# Designing a minibinder for a WD40 repeat protein

The target is a WD40 repeat domain-containing protein from Actinomycetes, possibly just one domain of it. The site consists mainly of beta strands near its N-terminus and the neighbouring loops. The binder has 94 residues.

Target sequence: MNGRTMVVAVGADNALHRWDLTTQEPIGAPMTGHTDRIQTLGTATVAGRAIAVTGSDDATTRVWDLASGHQIGDPITGHHLQMVTETAGTPVAVTASEDGIRVWDLTLATR

Starting binder: HFVFPDPEVRETLRRYKEEKEKLEEKAERKAKEEGVDARMVGIKFKGGKDFVVFETRDDIYRVEVDDELREEFEKVKKLKRKLKSKGVAIIDLP

In silico complex, binder last:
């Protein structure tokens, strides 16, 4: 049985922090990688898998597996996260770069 | 030594849990009156519409918020938005 609620928060330490809302205990270690302020945090569930997407002043966008706390793939350099949303039922991340707006299919990014 | 977020965020999380439980009780009672044995697992707002998300043994589905749930729903929604404005997201895991 899994009626758990996870809290995900951006820390002043440029990391994501996870807690169990009921127990108020930390879940794992801080999720590190960003080297400057995290400005944007979005979340989605992809095929039962909870993920976070972060955009930072370090000019990267990163994708995280919230169960393991690990980053998924390499940082997306030169992209500033605008939002995480759905289009036609598909979870997507929307980023801005020098080349304009890019839409990322999160079902592909999390394989 | 890491400390959980500032006192205002901690209090907002406490209130979110409290108000969500009240909404859960009311929503689940309403579902049972309609013959559905379901547990509320979260809320969602999309496309200008507000939803309560239910789980049964076999399915996860959402129901648009009606007048009976509106007051309790608005309290939960307001708290969730306040948390988001402070860089805090809520994830309801099945």
């Amino acid at each position: 049985m899994n009626g758990r609620t996870m809290v995900v928060a951006v820390g002043a330490d440029n990391a994501l922090h996870r807690w169990d809302l009921t127990t108020q205990e930390p879940i794992g270690a801080p999720m590190t990688g960003h080297t400057d302020r995290i400005q944007t945090l979005g979340t989605a569930t992809v095929a039962g898998r909870a993920i976070a997407v972060t955009g930072s002043d370090d000019a990267t966008t990163r994708v995280w597996d919230l169960a393991s706390g690990h980053q998924i793939g390499d940082p997306i350099t030169g992209h500033h996260l605008q939002m995480v949303t759905e289009t036609a039922g598909t979870p997507v991340a929307v980023t801005a770069s020098e080349d304009g707006i890019r839409v990322w299919d999160l079902t592909l990014a999390t394989r | 030594h890491f400390v959980f977020p500032d006192p205002e965020v901690r209090e907002t999380l406490r209130r979110y849990k409290e108000e969500k439980e009240k909404l859960e009780e009311k929503a689940e009672r309403k579902a049972k009156e309609e013959g559905v044995d379901a547990r509320m697992v979260g809320i969602k707002f999309k496309g200008g519409k507000d939803f309560v998300v239910f789980e049964t043994r076999d399915d996860i589905y959402r129901v648009e918020v009606d007048d009976e749930l509106r007051e309790e729903f608005e309290k939960v929604k307001k708290l969730k938005r306040k948390l988001k404005s402070k860089g805090v997201a809520i994830i309801d895991l099945p």

All structures and outcomes here are computational predictions, not measurements.

At the start, the binder's fourth strand pairs with target residues Arg4 to Val8, while its N-terminal loop and first helix lie against target Trp19 and Leu21. Each round makes replacements in the parent sequence, the best binder so far, and they are carried forward only if the result is superior.

## The pairing strand and its flanks

Problem 1. How do K17N and A89F compare with the parent sequence?

Solution. The variant is inferior by the score. Binder helix residue Lys17 only grazes target Leu21 and Thr22, whereas Asn17 rests on Leu21. In the strand, Phe89 keeps alanine's backbone bond to target Val8 and adds packing on Leu41, but binder Gly87 loses its bond to target Val10. That loss, or the missing lysine, may outweigh the gains.

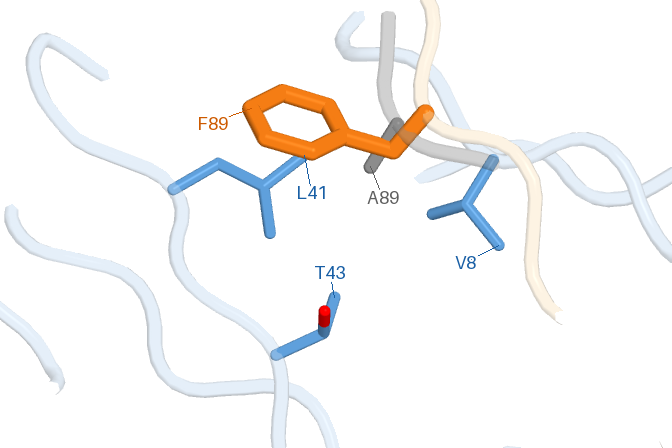
A89F near target Val8, Leu41 and Thr43, with the old side chain gray, the new one orange and target residues blue. In every panel, a dashed line is a polar contact in that particular model; the description keeps to bonds found in a majority of the models.

Problem 2. What follows from F4Y with K44R?

Solution. The score is essentially unchanged. Binder loop residue Tyr4 covers target Trp19 as phenylalanine does. In the first strand, Arg44 gives up lysine's salt bridge to target Glu86, suggesting that this bridge is dispensable.

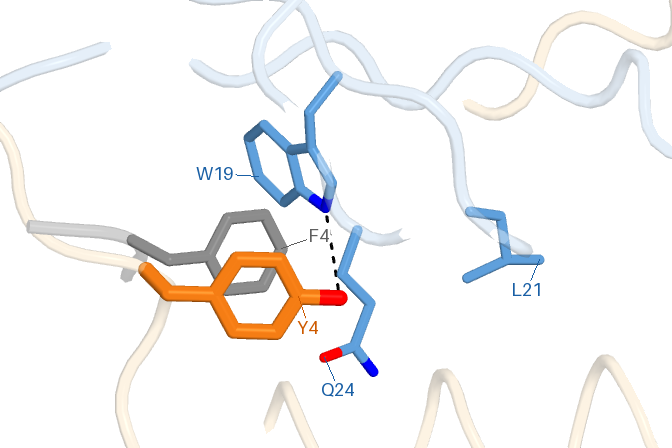
F4Y beside target Trp19, Leu21 and Gln24.

Problem 3. What do K17R and I91V do?

Solution. They score about level with the parent sequence. Arg17 packs on target Leu21 and hydrogen-bonds to the backbone of Leu21 and Thr22. The smaller Val91 retains isoleucine's strand bond to target Met6 and its packing on Thr43 and Leu66. Binder Phe2 leaves target Trp19, perhaps offsetting arginine's gains.

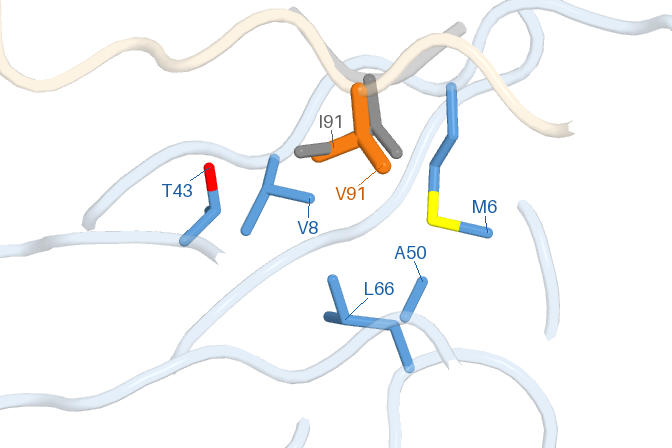
I91V among target Met6, Thr43 and Leu66.

Problem 4. How does K17T fare with A89Q?

Solution. By the score, this pair is inferior. Thr17 merely brushes target Leu21. Gln89 keeps the strand bond, and both packs on and hydrogen-bonds to target Leu41 and Thr43. Burying a polar amide may cost more than those bonds repay, or removing Lys17 may again be responsible.

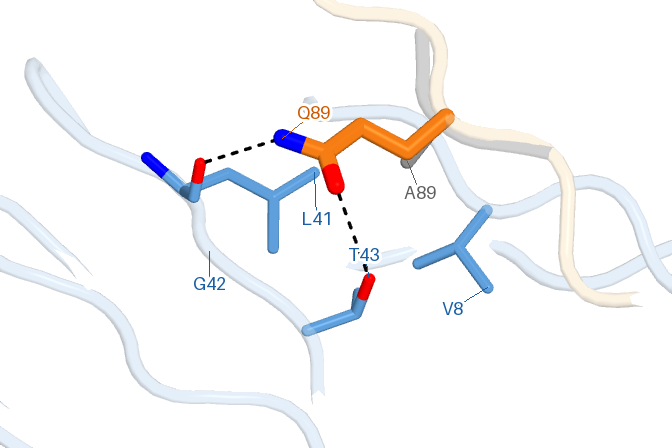
A89Q near target Val8, Leu41 and Thr43.

## The N-terminal loop and first helix

Problem 5. What is the effect of F4L and L13Q?

Solution. The score rates the result inferior. Leu4 loses phenylalanine's hold on target Trp19. In the helix, Leu13 covers target Val7 and Leu21, whereas Gln13 touches Trp19 and Leu21. Losing a ring and adding a polar group plausibly both suit this greasy patch poorly.

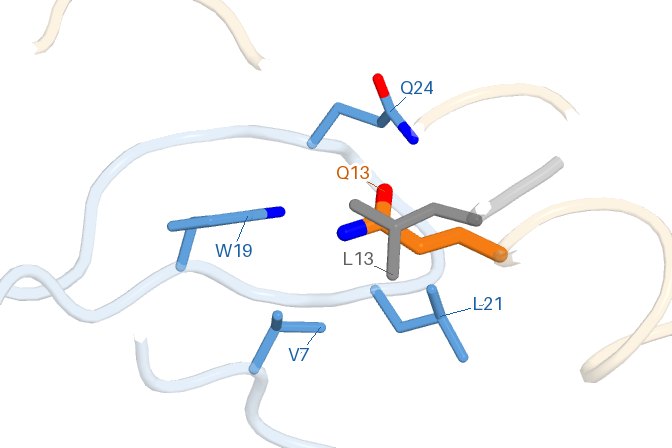
L13Q near target Val7, Trp19 and Leu21.

Problem 6. What happens with F2R and L13F?

Solution. This variant is far inferior by the score. No reliable pose emerges, so its contacts cannot be read. In the parent sequence, Phe2 lies on target His17 and Trp19, and Leu13 on Val7 and Leu21. Adding charge at the first position or bulk at the second could disturb that fit.

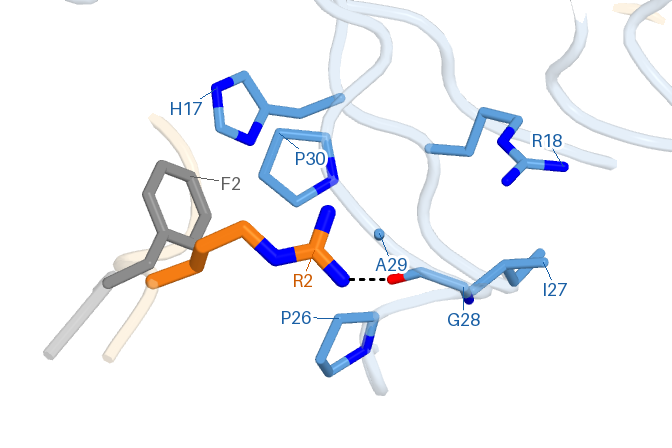
F2R with target His17, Pro26 and Pro30.

Problem 7. How do F4P and Y16S compare?

Solution. They yield an inferior score. Pro4 no longer holds target Trp19, and Ser16 lacks the helix tyrosine's contact with target Leu21. Binder Phe2 and Ile91 also change partners. Removing two aromatic rings probably leaves the hydrophobic patch less well covered.

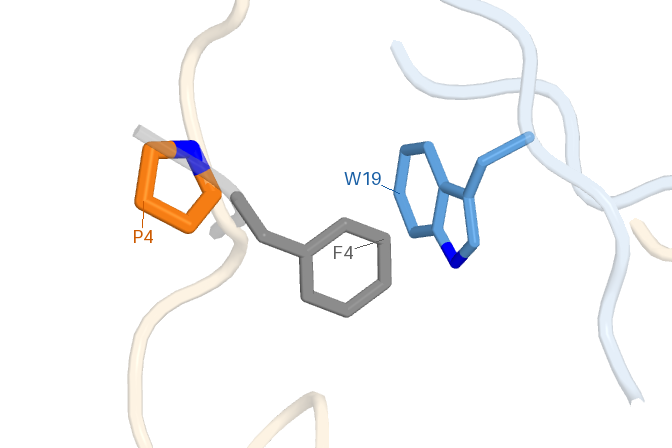
F4P beside target Trp19.

## The binder's chain ends and nearby contacts

Problem 8. What comes of F2I with D92T?

Solution. The score hardly moves. Ile2 keeps target His17 but loses Trp19. In the strand, Thr92 trades aspartate's hydrogen bond to target Thr5 for packing on Gly3. Gains elsewhere, including binder Ala89 against target Leu41, may compensate.

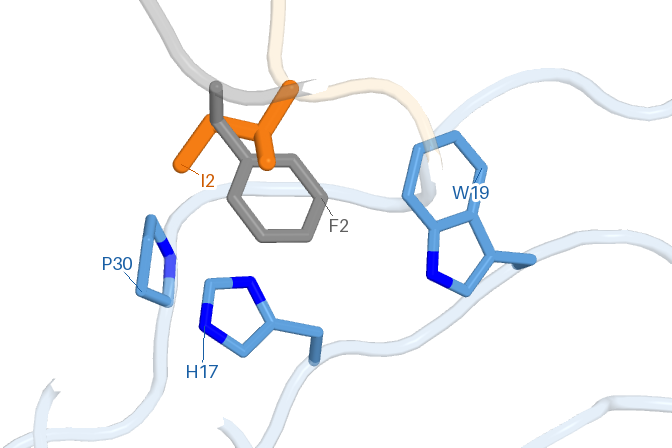
F2I near target His17, Trp19 and Pro30.

Problem 9. How do I90V and L93Y perform?

Solution. Variant and parent sequence are comparable by the score. Val90 settles on target Thr5, which isoleucine only skims. Tyr93 preserves the strand bond to target Arg4 but loses leucine's packing on Arg4 and Met6. The two effects may cancel.

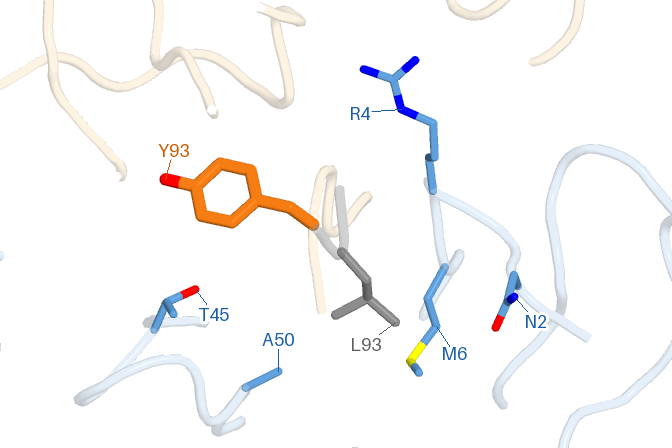
L93Y near target Arg4 and Met6.

Problem 10. What do F2Y and K17Y produce?

Solution. The outcome is inferior by the score. Tyr2 shifts from target His17 and Trp19 to Pro26 and Pro30. Tyr17 gains packing on target Leu21, but binder Leu13 and Tyr16 both lose theirs. This suggests a less favorable seating of the helix.

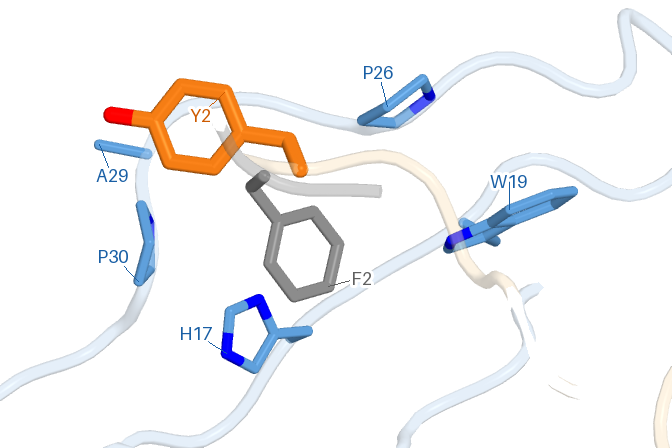
F2Y among target His17, Trp19, Pro26 and Pro30.

Problem 11. What is the effect of I90L and I91V?

Solution. The pair is superior by the score and enters the parent sequence. Leu90 rests on target Thr5, where isoleucine makes only glancing contact. Val91 keeps its bond to target Met6 and packing on Thr43, though not Leu66. The strand may sit more comfortably, but I91V also appears in the level round 3, and neither replacement is tested alone.

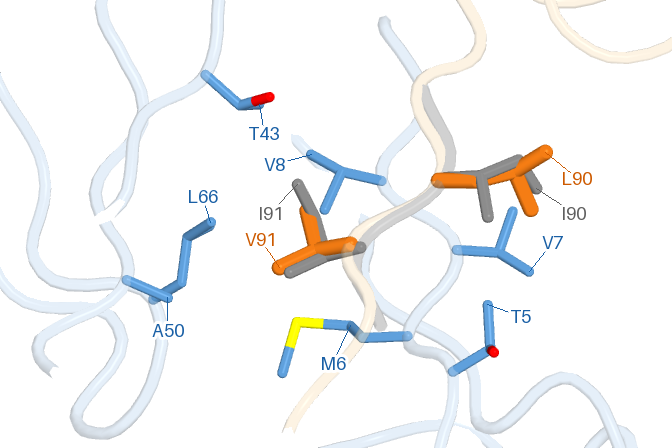
I90L and I91V near target Thr5, Met6 and Thr43.

Problem 12. How does L13D fare with L93E?

Solution. The score is far inferior. The complex cannot be placed with confidence. Leu13 ordinarily covers target Val7 and Leu21, and Leu93 lies on target Arg4 and Met6. Carboxylates are costly to strip of water, so either could spoil these largely nonpolar contacts.

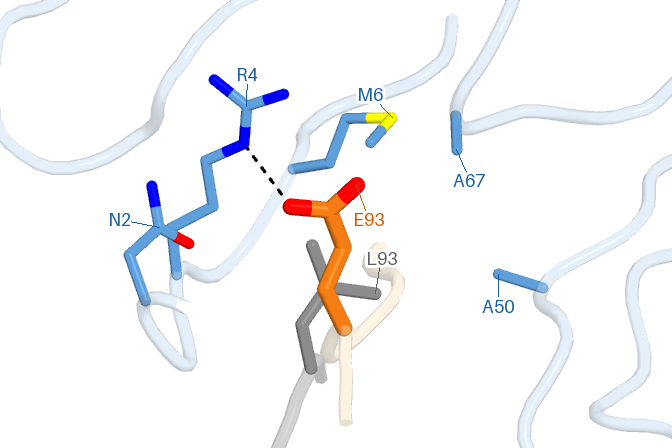
L93E near target Arg4 and Met6.

## The loops and their neighbours

Problem 13. What follows from G87Y and L90E?

Solution. By the score, the variant is inferior. Loop residue Tyr87 keeps glycine's backbone bond to target Val10 and adds packing there, while Glu90 still touches target Thr5. Despite gains elsewhere, binder Arg39 and Lys44 lose their links to target Met1 and Glu86. Charge at position 90 may be unwelcome, but the contacts do not settle the cause.

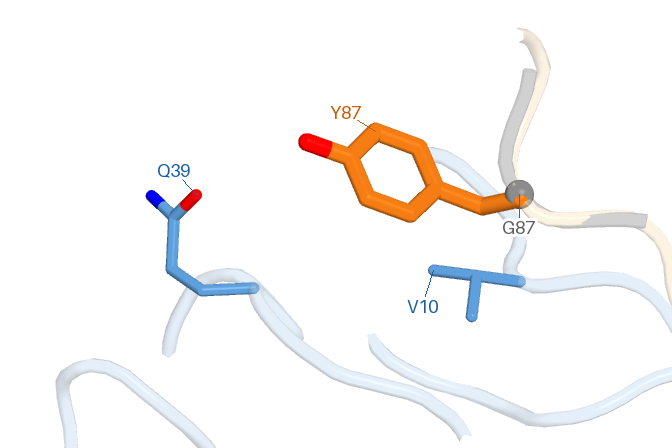
G87Y beside target Val10 and Gln39.

Problem 14. What do A89W and P94H do?

Solution. They leave the score about the same. Trp89 retains the bond to target Val8 and the Leu41 contact that alanine now makes, and also reaches Val10. Terminal His94 grazes target Thr45, where proline has no lasting contact. Bulk alone at position 89 therefore seems unlikely to explain rounds 1 and 4.

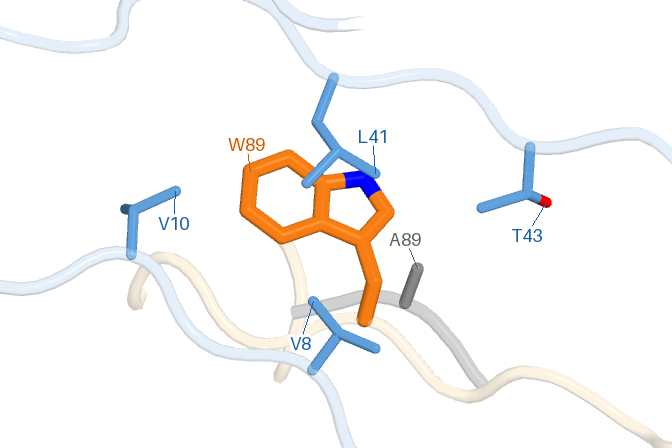
A89W near target Val8, Val10 and Leu41.

Problem 15. How do K17M and R57E compare?

Solution. This combination is inferior by the score. Lys17 now lies against target Thr22, whereas Met17 touches Leu21. Binder loop position 57 has no stable target contact either way. Every uncharged replacement at 17 accompanies an inferior result, unlike arginine, so positive charge may matter, although partner replacements cloud that inference.

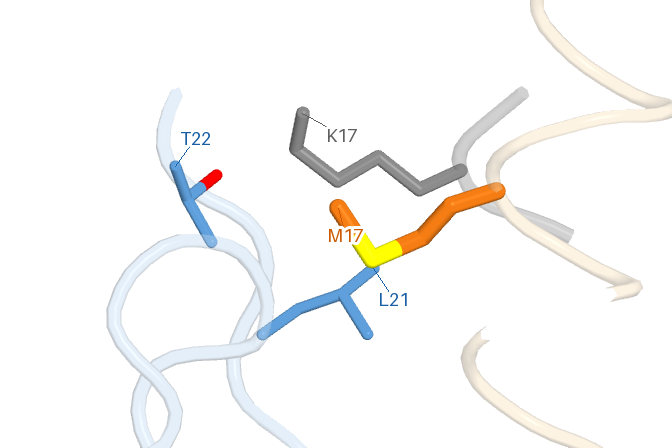
K17M beside target Leu21 and Thr22.

Problem 16. What happens with P5L and G87I?

Solution. The result is superior by the score, and both replacements are carried forward. Pro5 has no lasting contact in this parent sequence, but Leu5 reaches target Trp19 as binder Phe4 lets go. Ile87 exchanges glycine's backbone bond for packing on target Val10, Gln39 and Leu41. Burying more nonpolar surface plausibly helps, at either loop or both.

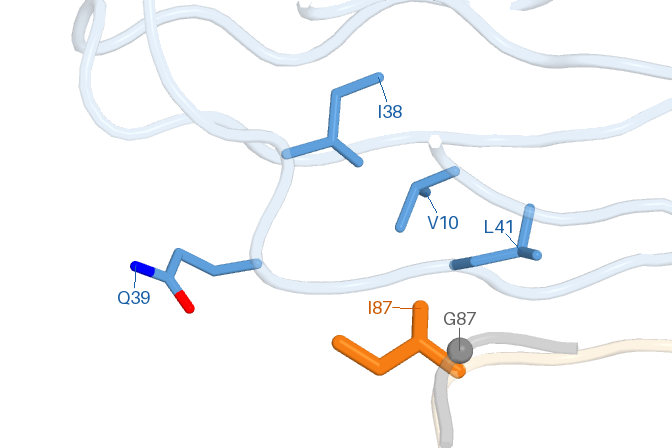
G87I among target Val10, Gln39 and Leu41.

Problem 17. What comes of H1S with E21D?

Solution. The score favors this variant as superior, making it the parent sequence. Ser1 forms a backbone hydrogen bond with target Gln24, where histidine has no stable contact. Binder helix position 21 makes no lasting contact as either acid. The new bond may anchor the N-terminus, though an indirect effect of Asp21 remains possible.

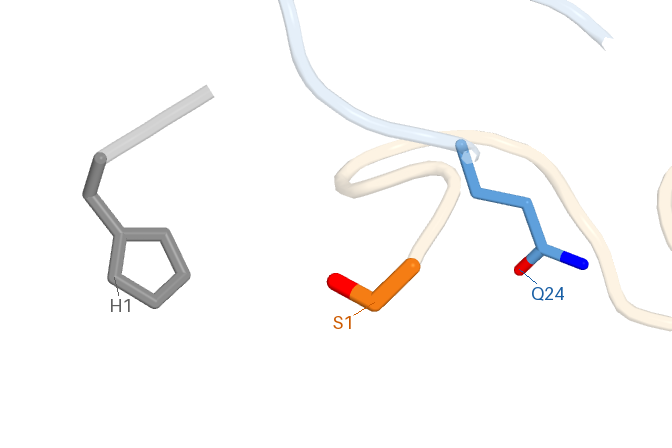
H1S beside target Gln24, with the old binder laid onto the new pose.

## What this target wants

The best design carries H1S, P5L, E21D, G87I, I90L and I91V. It is far superior to the starting binder by the score, with a confidently predicted interface.

Final binder: SFVFLDPEVRETLRRYKEEKDKLEEKAERKAKEEGVDARMVGIKFKGGKDFVVFETRDDIYRVEVDDELREEFEKVKKLKRKLKSKIVALVDLP

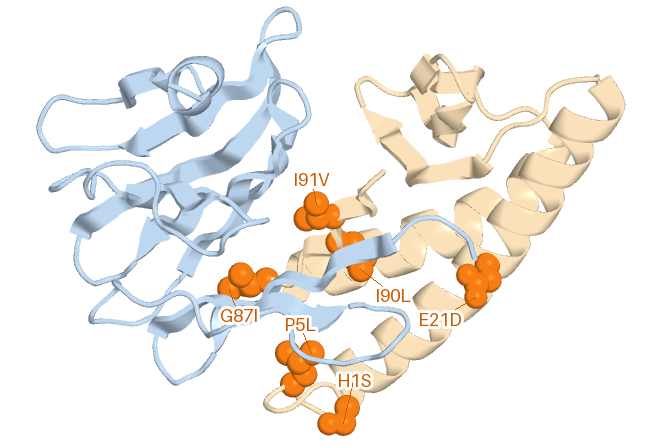
The final complex, with the target pale blue, the binder pale orange and side chains that differ from the start as orange spheres.

The predictions favor a paired strand, with binder positions 89, 91 and 93 bonding to the backbone of target Val8, Met6 and Arg4. Aliphatic side chains suit it: Leu90 on target Thr5, Val91 on Thr43 and Leu66, and Leu93 on Met6. Position 89 accommodates alanine or tryptophan, and nearby Ile87 covers target Val10 and Leu41.

They also favor hydrophobic cover for target Val7, Trp19 and Leu21, supplied by binder Phe2, Leu5, Leu13 and Tyr16. Lysine or arginine appears preferable at binder position 17, and Ser1 offers a backbone link to target Gln24.

Since all replacements come in pairs, the cautions are tentative. The predictions discourage charge at binder positions 2, 13, 90 and 93, replacing Leu13 with polar or bulky residues, and stripping aromatic rings from positions 4 and 16. Extra contacts alone do not ensure stronger predicted binding.